Researcher: The target is molybdenum cofactor biosynthesis protein: MTGLYYEEFEVGQTIEHEKRRTVSESDNQQFCDMTMNQQPLHLDAEFASETQFGERLVNGLYTMSLAVGLSIPDTTDGTIVANLSYDDVSHPNPVFHGDTLRAQTTVLDKRETSDGERGVVTMNVEVFNQDDDLVCEFERTALSLKKEFVDAE

The starting minibinder is: NYYKAKLLSQIEALQELRERRADRFYKRAEAGQASPKSFERFSAKHGRFNETIARMEEAYANGDYTYRPR

In silico complex, binder last:
């Protein structure tokens, strides 16, 4: 368990997540299949070769999901109650098979729930490829455990 | 002082993020990809950055280096 309790998040804290991932063709294929997204833009190389991108485009929701996963060891592993929302999602640059993605999180705000038993943490997540291009950005709001209540058990 | 340096770095991180987000928004706007609604959302969020930064700057100026959000 490596996540942060509510009390350990600090507004303005920036965490560059240590893990990275090279996106494989299999990653994109499996995500698209499991989510019933059969867009030829993602899955048909001949179709994609004629688009402005020239290659199959990795599913933007896969990229977003991967970024959350990359953040888990540094933020929420074993310390999250639930994800509450994702907001302001953008995909400013494309992701292709073979791209290596990394993410970083900046804490924007934190506040306790009205009963004081949990905390709400709002974070900005930025995702970059190997060329330092921004490929995805979003806000994530999580309901976090408080260390005070865990220790009191 | 460790806490003084840490608070300053957190303020700077938020200032830098605010500027990166603004640059990214204005690039979209220049490309014709920003609706009136997106300007409203950008403005609201930019304002929230400013409010948070202002509170942290006030704490820094007052020597309260262990700033705690409400």
């Amino acid at each position: 368990m490596t996540g942060l309790y509510y009390e350990e998040f600090e507004v303005g804290q920036t965490i560059e997540h240590e893990k990275r991932r090279t996106v494989s063709e299999s990653d994109n294929q499996q995500f698209c299949d499991m989510t019933m997204n059969q867009q030829p833009l993602h899955l048909d190389a001949e179709f994609a070769s004629e688009t402005q991108f020239g290659e199959r485009l990795v599913n933007g929701l896969y990229t977003m999901s991967l970024a959350v996963g990359l953040s888990i060891p540094d933020t929420t592993d074993g310390t999250i109650v639930a994800n509450l929302s994702y907001d302001d999602v953008s995909h400013p640059n494309p992701v292709f098979h073979g791209d290596t993605l990394r993410a970083q999180t900046t804490v924007l705000d934190k506040r306790e729930t009205s009963d004081g038993e949990r905390g709400v943490v709002t974070m900005n997540v930025e995702v970059f490829n190997q060329d330092d291009d921004l490929v995805c950005e979003f806000e994530r709001t999580a309901l976090s455990l408080k260390k005070e209540f865990v220790d009191a058990e | 002082n460790y806490y003084k340096a840490k608070l300053l770095s957190q303020i700077e991180a938020l200032q830098e993020l605010r500027e990166r987000r603004a640059d990214r928004f204005y690039k979209r706007a220049e490309a014709g990809q920003a609706s009136p609604k997106s300007f409203e959302r950008f403005s609201a969020k930019h304002g929230r950055f400013n409010e948070t930064i202002a509170r942290m700057e006030e704490a820094y100026a007052n020597g309260d280096y262990t700033y705690r959000p409400r």

All structures and binding outcomes here are computed predictions, with nothing measured.

What do p.Arg21Lys and p.Arg24Tyr, in the binder's first helix, do in round one?

Modeller: The variant ranks lower than the starting design, which stays the lead. Lys21 keeps arginine's links to target Asn124 and Glu137 but loses Asp88. Tyr24 trades salt bridges with target Glu126 and Glu137, and contact with Leu134, for a place against Ser90 and Pro92. Binder Arg20 picks up Glu137, but removing a positive charge from this acidic patch probably costs more.

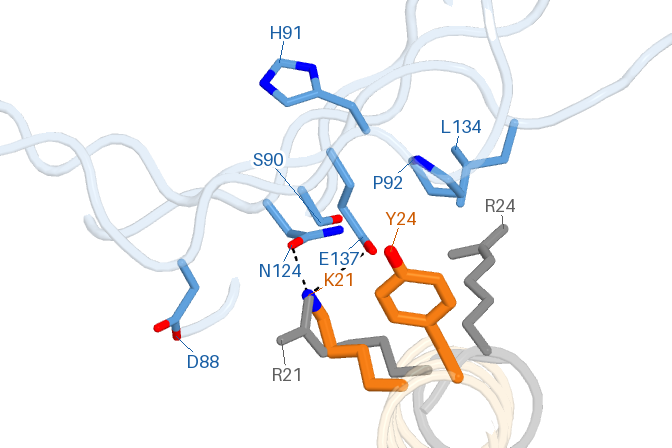
Binder p.Arg21Lys and p.Arg24Tyr near target Asp88, Ser90, Asn124 and Glu137, with old side chains gray, new ones orange and target residues blue. The close-ups each come from a single predicted structure, whose polar contacts are dashed; the description keeps to bonds found in a majority of the models.

Researcher: What about p.Met56Pro, in the second helix?

Modeller: It ranks far lower and is dropped. Met56 rests against target Val11, whereas the proline variant cannot be placed reliably on the target. Proline lacks the backbone hydrogen that a helix needs, so it may distort the helix as well as remove a hydrophobic contact.

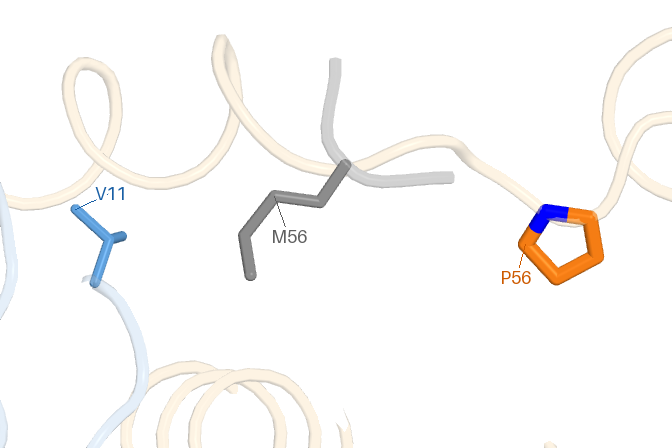
Binder p.Met56Pro beside target Val11, with the variant laid onto the earlier design's pose.

Researcher: Next come p.Gln10Tyr in the first helix and p.Pro69Asp in the tail loop.

Modeller: The ranking is essentially unchanged, so neither is kept. Tyr10 preserves the hydrogen bond to target Glu10 and widens the packing from Gly12 to include Glu10 and Gln13. Asp69 still touches target Lys110, but leaves Val11 and sits near the like charge of Asp109. A gain and a penalty may be cancelling.

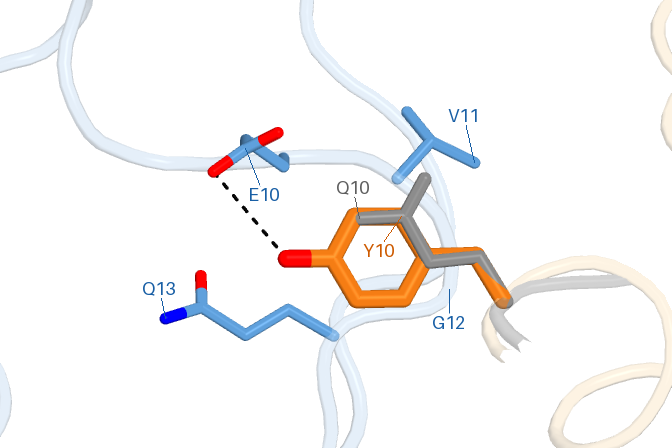
Binder p.Gln10Tyr beside target Glu10, Val11, Gly12 and Gln13.

Researcher: And p.Gln10Tyr with p.Glu16Arg, also in the first helix, and p.Arg70Gln at the tail's end?

Modeller: This is expected to be a stronger binder and becomes the current lead. Tyr10 again spreads over target Glu10, Gly12 and Gln13. Glu16 has no steady partner, but Arg16 forms a salt bridge with target Glu126. Position 70 only grazes the target either way.

Binder Leu14 now reaches target Leu108, and binder Arg20 gains Leu134 and Glu137. Meanwhile, binder Arg21 loses target Glu137, and binder Arg24 loses Glu126 and Leu134. The ring and the charge reversal both look useful, though neither can be credited alone.

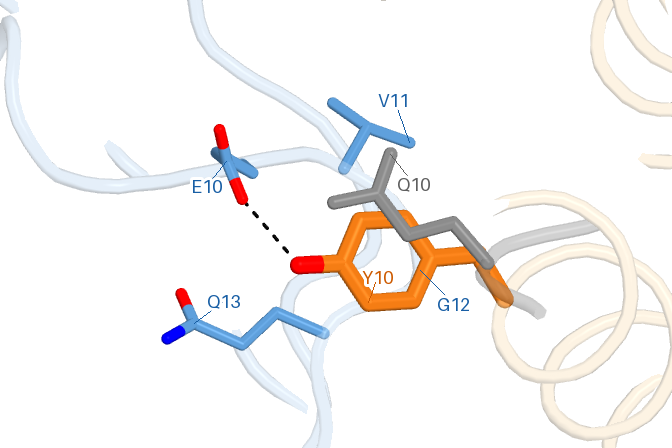
Binder p.Gln10Tyr with target residues Glu10 to Gln13.

Researcher: How do p.Tyr10Gln, p.Gln70Arg and the second-helix mutation p.Lys45Met fare together?

Modeller: They rank far below the current lead and are discarded. Gln10 keeps its hydrogen bond but covers less surface, and Arg70 merely brushes target Lys110. Uncharged Met45 cannot make lysine's salt bridges to target Asp88 and Glu139. Those lost bridges and the missing ring are the likely causes.

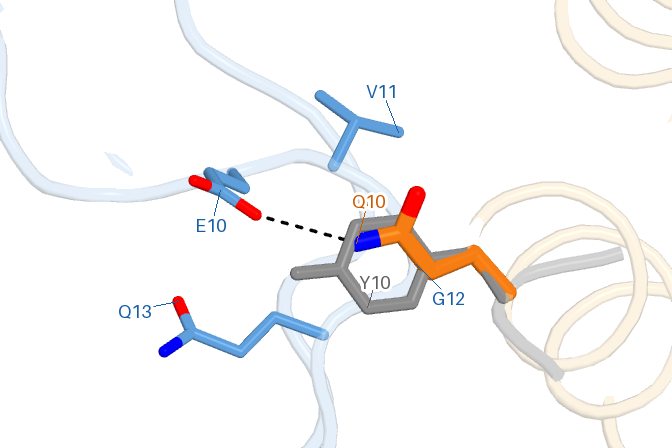
Binder p.Tyr10Gln next to target Glu10, Gly12 and Gln13.

Researcher: What happens with p.Lys45Arg and p.Phe49Ser, both in the second helix?

Modeller: They rank about level, and the current lead stays. Arg45 holds target Asp88 and Glu139 and adds Asp87. Small, polar Ser49 gives up phenylalanine's contact with target Leu108, and binder Arg24 loses a hydrogen bond to Ser90. Better charge pairing may offset the losses, or Phe49 may contribute little.

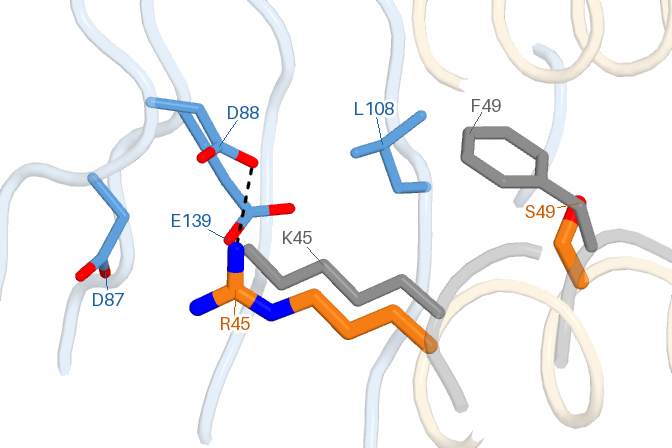
Binder p.Lys45Arg and p.Phe49Ser with target Asp87, Asp88, Leu108 and Glu139.

Researcher: Back in the first helix, what of p.Ala13Leu with p.Arg24Thr?

Modeller: A much weaker binder is expected, so both are left behind. The prediction settles on no dependable arrangement. Ala13 lies just against target Gly12, Thr14 and Thr106, where leucine may not fit. Threonine is short and neutral, unlikely to replace Arg24's hydrogen bond to target Ser90 and salt bridge to Glu137. Either mutation could be responsible.

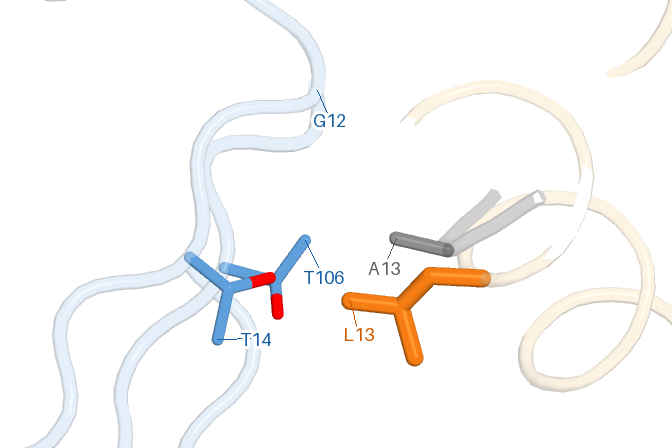
Binder p.Ala13Leu facing target Gly12, Thr14 and Thr106.

Researcher: The next round pairs p.Tyr3Glu, near the start of that helix, with p.Arg21Lys.

Modeller: This ranks higher and takes over as the current lead. Position 3 has no lasting target contact before or after. Lys21 retains the hydrogen bond to target Asn124 and the salt bridge to Glu139, while losing Asp88. The contacts do not explain the gain, and the mutations' effects cannot be separated.

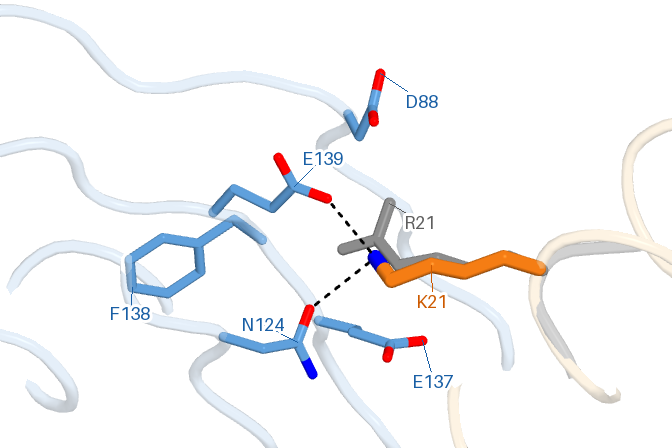
Binder p.Arg21Lys among target Asp88, Asn124, Glu137 and Glu139.

Researcher: What about p.Lys6His in the first helix, together with p.Tyr10Gln and p.Phe49Met?

Modeller: The trio ranks lower and is not kept. His6, usually neutral, offers target Glu10 a hydrogen bond in place of a salt bridge. Gln10 covers less than tyrosine, and Met49 hardly reaches target Leu108.

Binder Leu14, Arg16 and Arg20 also lose target Leu108, Glu126 and Leu134 respectively. Although binder Lys21 and Arg24 gain salt bridges, the helix seems to sit less favorably.

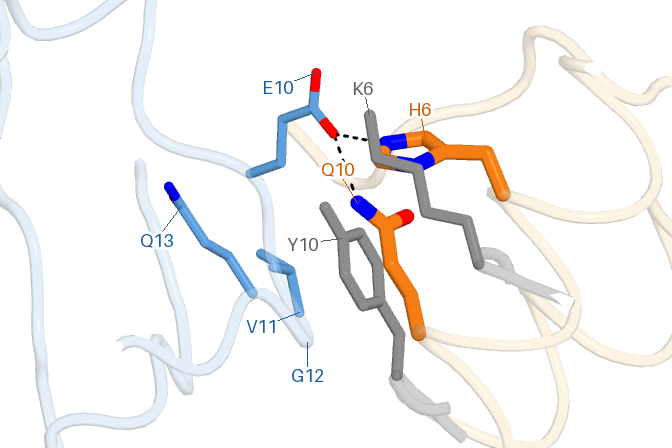
Binder p.Tyr10Gln and p.Lys6His near target Glu10, Gly12 and Gln13.

Researcher: And p.Tyr10Ser with p.Arg68Lys in the tail?

Modeller: That pair is expected to be a far weaker binder, leaving the current lead in place. Ser10 touches only target Gly12 and loses the hydrogen bond to Glu10. Lys68 keeps arginine's salt bridge to that glutamate but not its packing. Binder Leu14, Arg16 and Arg20 lose the same partners as in the last round, suggesting that the ring helps position the helix.

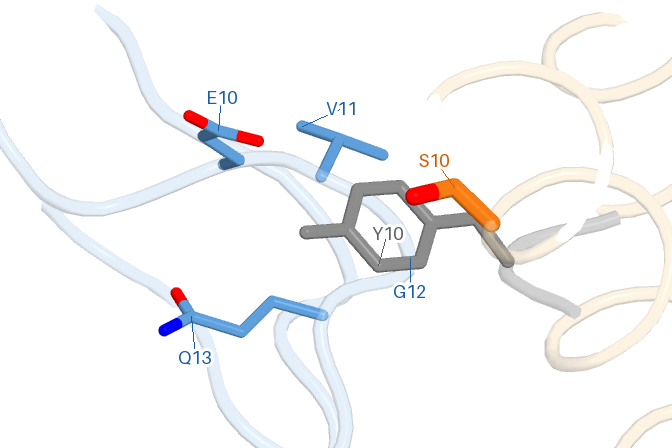
Binder p.Tyr10Ser opposite target residues Glu10 to Gln13.

Researcher: What does p.Leu17Ile do alone, midway along the first helix?

Modeller: It ranks much the same and is not adopted. Like leucine, Ile17 lies against target Thr106 and Asn124, and it adds Leu108, while binder Lys21 gains a salt bridge to Asp88. Either branched hydrophobic side chain appears to suit this patch of strands.

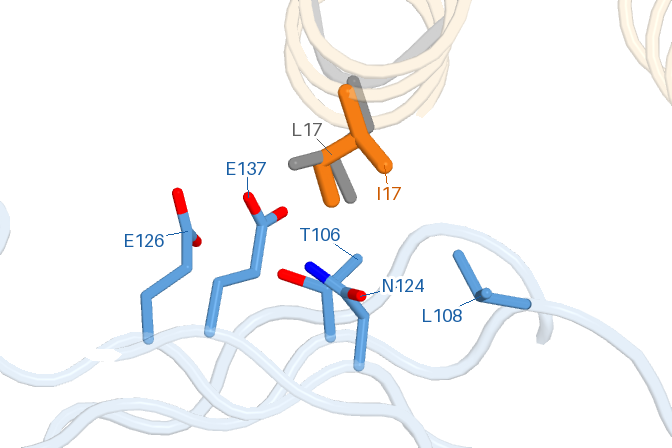
Binder p.Leu17Ile over target Thr106, Leu108 and Asn124.

Researcher: How about p.Arg16Ser with p.Lys21Arg?

Modeller: The variant ranks far lower, and the current lead holds. Ser16 cannot form the salt bridge to target Glu126, and binder Arg20 slips off Leu134. Arg21 keeps lysine's links to target Asn124 and Glu139. The lost charge at position 16 is therefore the more obvious suspect, although it is not tested alone.

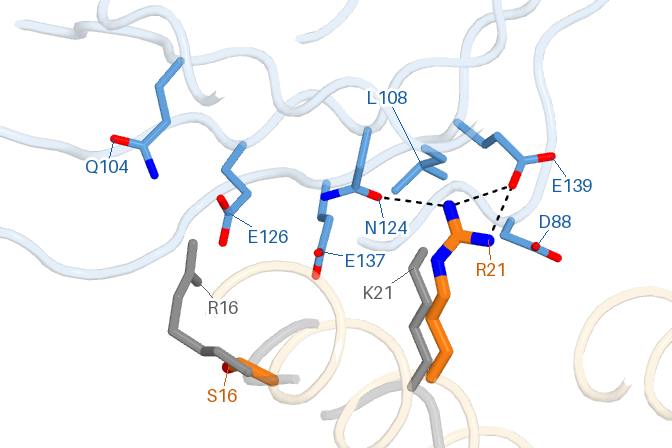
Binder p.Lys21Arg and p.Arg16Ser with target Asn124, Glu126 and Glu139.

Researcher: And p.Leu17Ala by itself?

Modeller: Expect a much weaker binder, which is set aside. Where leucine sits against target Thr106 and Asn124, alanine only skims Leu108 and Asn124. Binder Arg16 also loses target Glu126, and new contacts from binder Leu14 and Lys21 do not compensate. A methyl group is probably too small to fill this central space.

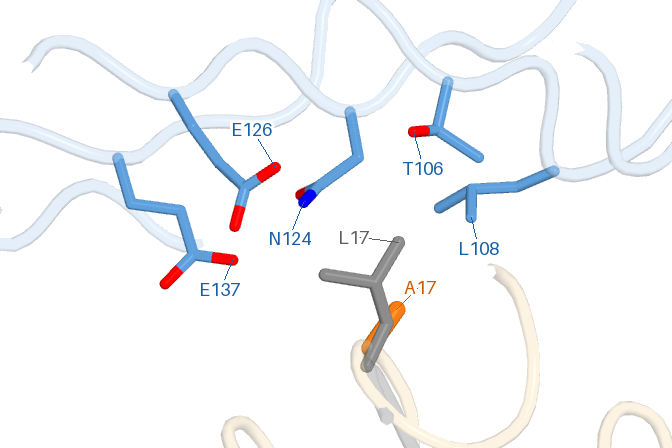
Binder p.Leu17Ala above target Thr106, Leu108 and Asn124.

Researcher: What about p.Leu17Met?

Modeller: It ranks lower, so leucine stays. Met17 keeps target Thr106 and Asn124 and extends to Leu108 and Glu126, so lost contact is not the explanation. Its flexible, unbranched chain may cost more to hold still, or fit less snugly than leucine or isoleucine.

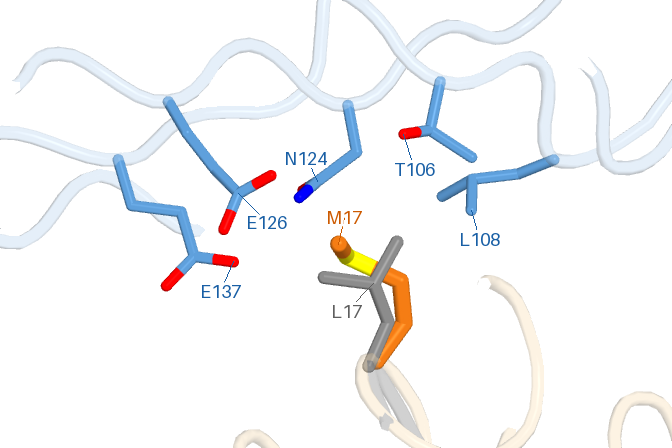
Binder p.Leu17Met with target Thr106, Leu108, Asn124 and Glu126.

Researcher: Suppose p.Leu17Met comes with p.Tyr10Arg.

Modeller: Together they rank far lower and are dropped. Arg10 forms a salt bridge with target Glu10, hydrogen-bonds to the Val11 backbone and touches Gly12 and Gln13, but lacks tyrosine's packing against Glu10. Met17 now misses target Thr106. The fall exceeds that for methionine alone, suggesting that a matching charge does not replace the ring here.

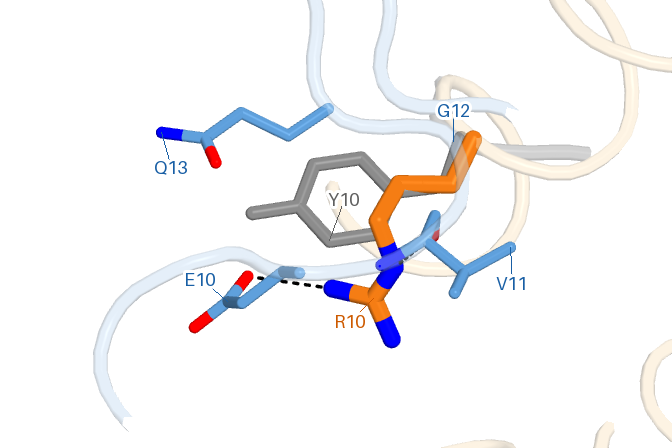
Binder p.Tyr10Arg alongside target Glu10, Val11, Gly12 and Gln13.

Researcher: What does the tail mutation p.Pro69Asp do on its own?

Modeller: This variant is expected to be a stronger binder and becomes the current lead. Asp69 rests against target Val11 just as proline does, and binder Lys21 gains a salt bridge to Glu137. Unlike in round three, no close approach to target Asp109 appears. The local contacts do not explain the gain, though a more flexible tail might settle better.

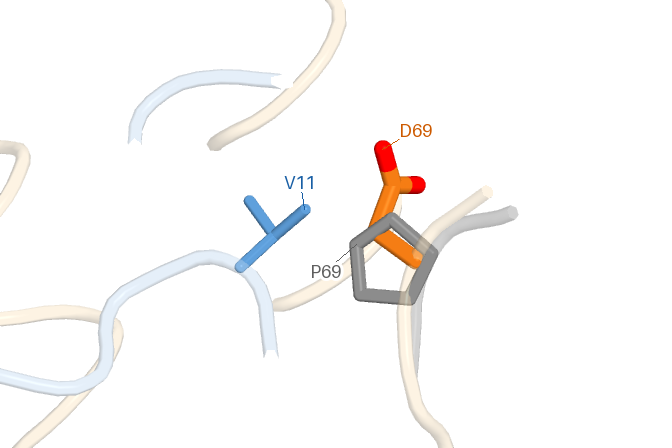
Binder p.Pro69Asp next to target Val11.

Researcher: How do p.Tyr10Asn and p.Phe49Leu compare?

Modeller: They rank below the current lead, and neither is retained. Asn10 keeps the hydrogen bond to target Glu10 but packs only against Gly12, and Leu49 makes no steady contact with Leu108. Binder Leu14 and Arg16 again lose target Leu108 and Glu126, while binder Arg24 picks up Glu126 and Leu134. A hydrogen bond alone seems insufficient at position 10.

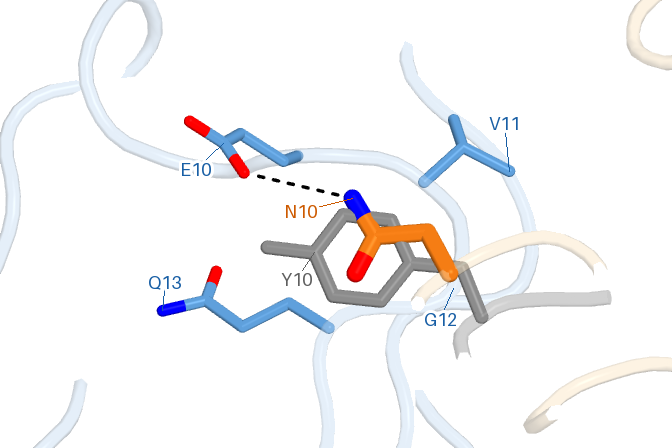
Binder p.Tyr10Asn near target Glu10, Gly12 and Gln13.

Researcher: And p.Lys6Asn, p.Leu14Asn and p.Lys21Arg, all in the first helix?

Modeller: A far weaker binder is expected, and the current lead stands. No trustworthy bound arrangement emerges, so new contacts are unknown. Asn6 removes the charge that pairs with target Glu10, and Asn14 puts a polar group where leucine covers Gly12 and Leu108. Arg21 keeps the charge that lysine presents to target Glu137 and Glu139, making the asparagines likelier causes.

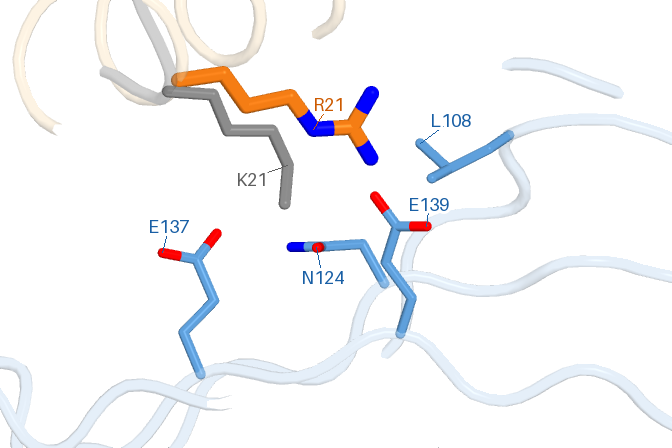
Binder p.Lys21Arg near target Asn124, Glu137 and Glu139, with the variant laid onto the earlier design's pose.

Researcher: Which design comes out best overall?

Modeller: The current lead, carrying p.Tyr3Glu, p.Gln10Tyr, p.Glu16Arg, p.Arg21Lys, p.Pro69Asp and p.Arg70Gln. It ranks far higher than the start, with a confidently predicted interface.

Its sequence is: NYEKAKLLSYIEALQRLRERKADRFYKRAEAGQASPKSFERFSAKHGRFNETIARMEEAYANGDYTYRDQ

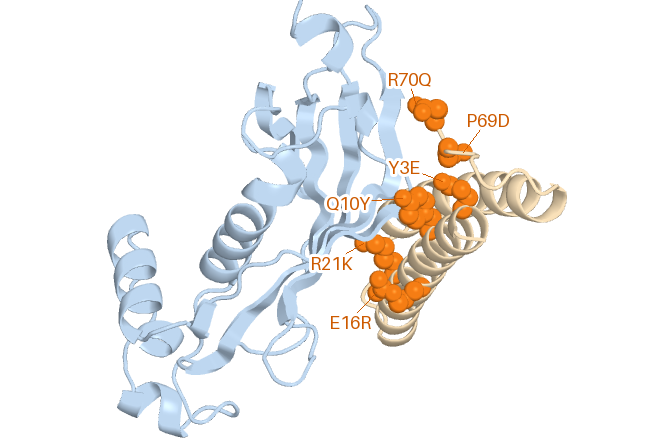
The whole final complex, with the target pale blue, the binder pale orange and side chains that differ from the start as orange spheres.

Researcher: So what does this target want from a binder?

Modeller: The predictions favor a hydrophobic strip flanked by positive charge. On the binder, Tyr10 covers target Glu10, Gly12 and Gln13, Leu14 meets Gly12 and Leu108, and leucine or isoleucine at 17 lies over Thr106 and Asn124. Binder Met56 and Asp69 touch target Val11, while Phe49, against Leu108, seems more negotiable.

The target's acidic residues call for lysine or arginine. Binder Lys6 and Arg68 pair with target Glu10. Binder Arg16, Arg20, Lys21 and Arg24 serve the cluster of target Glu126, Glu137 and Glu139, and binder position 45 bridges target Asp88 and Glu139.

In the binder, the predictions argue against alanine or methionine at 17 and proline at helical position 56. With less certainty, because these mutations come in combinations, they also disfavor replacing Tyr10, enlarging Ala13, making Leu14 polar and removing the positive charge at 6, 16, 24 or 45.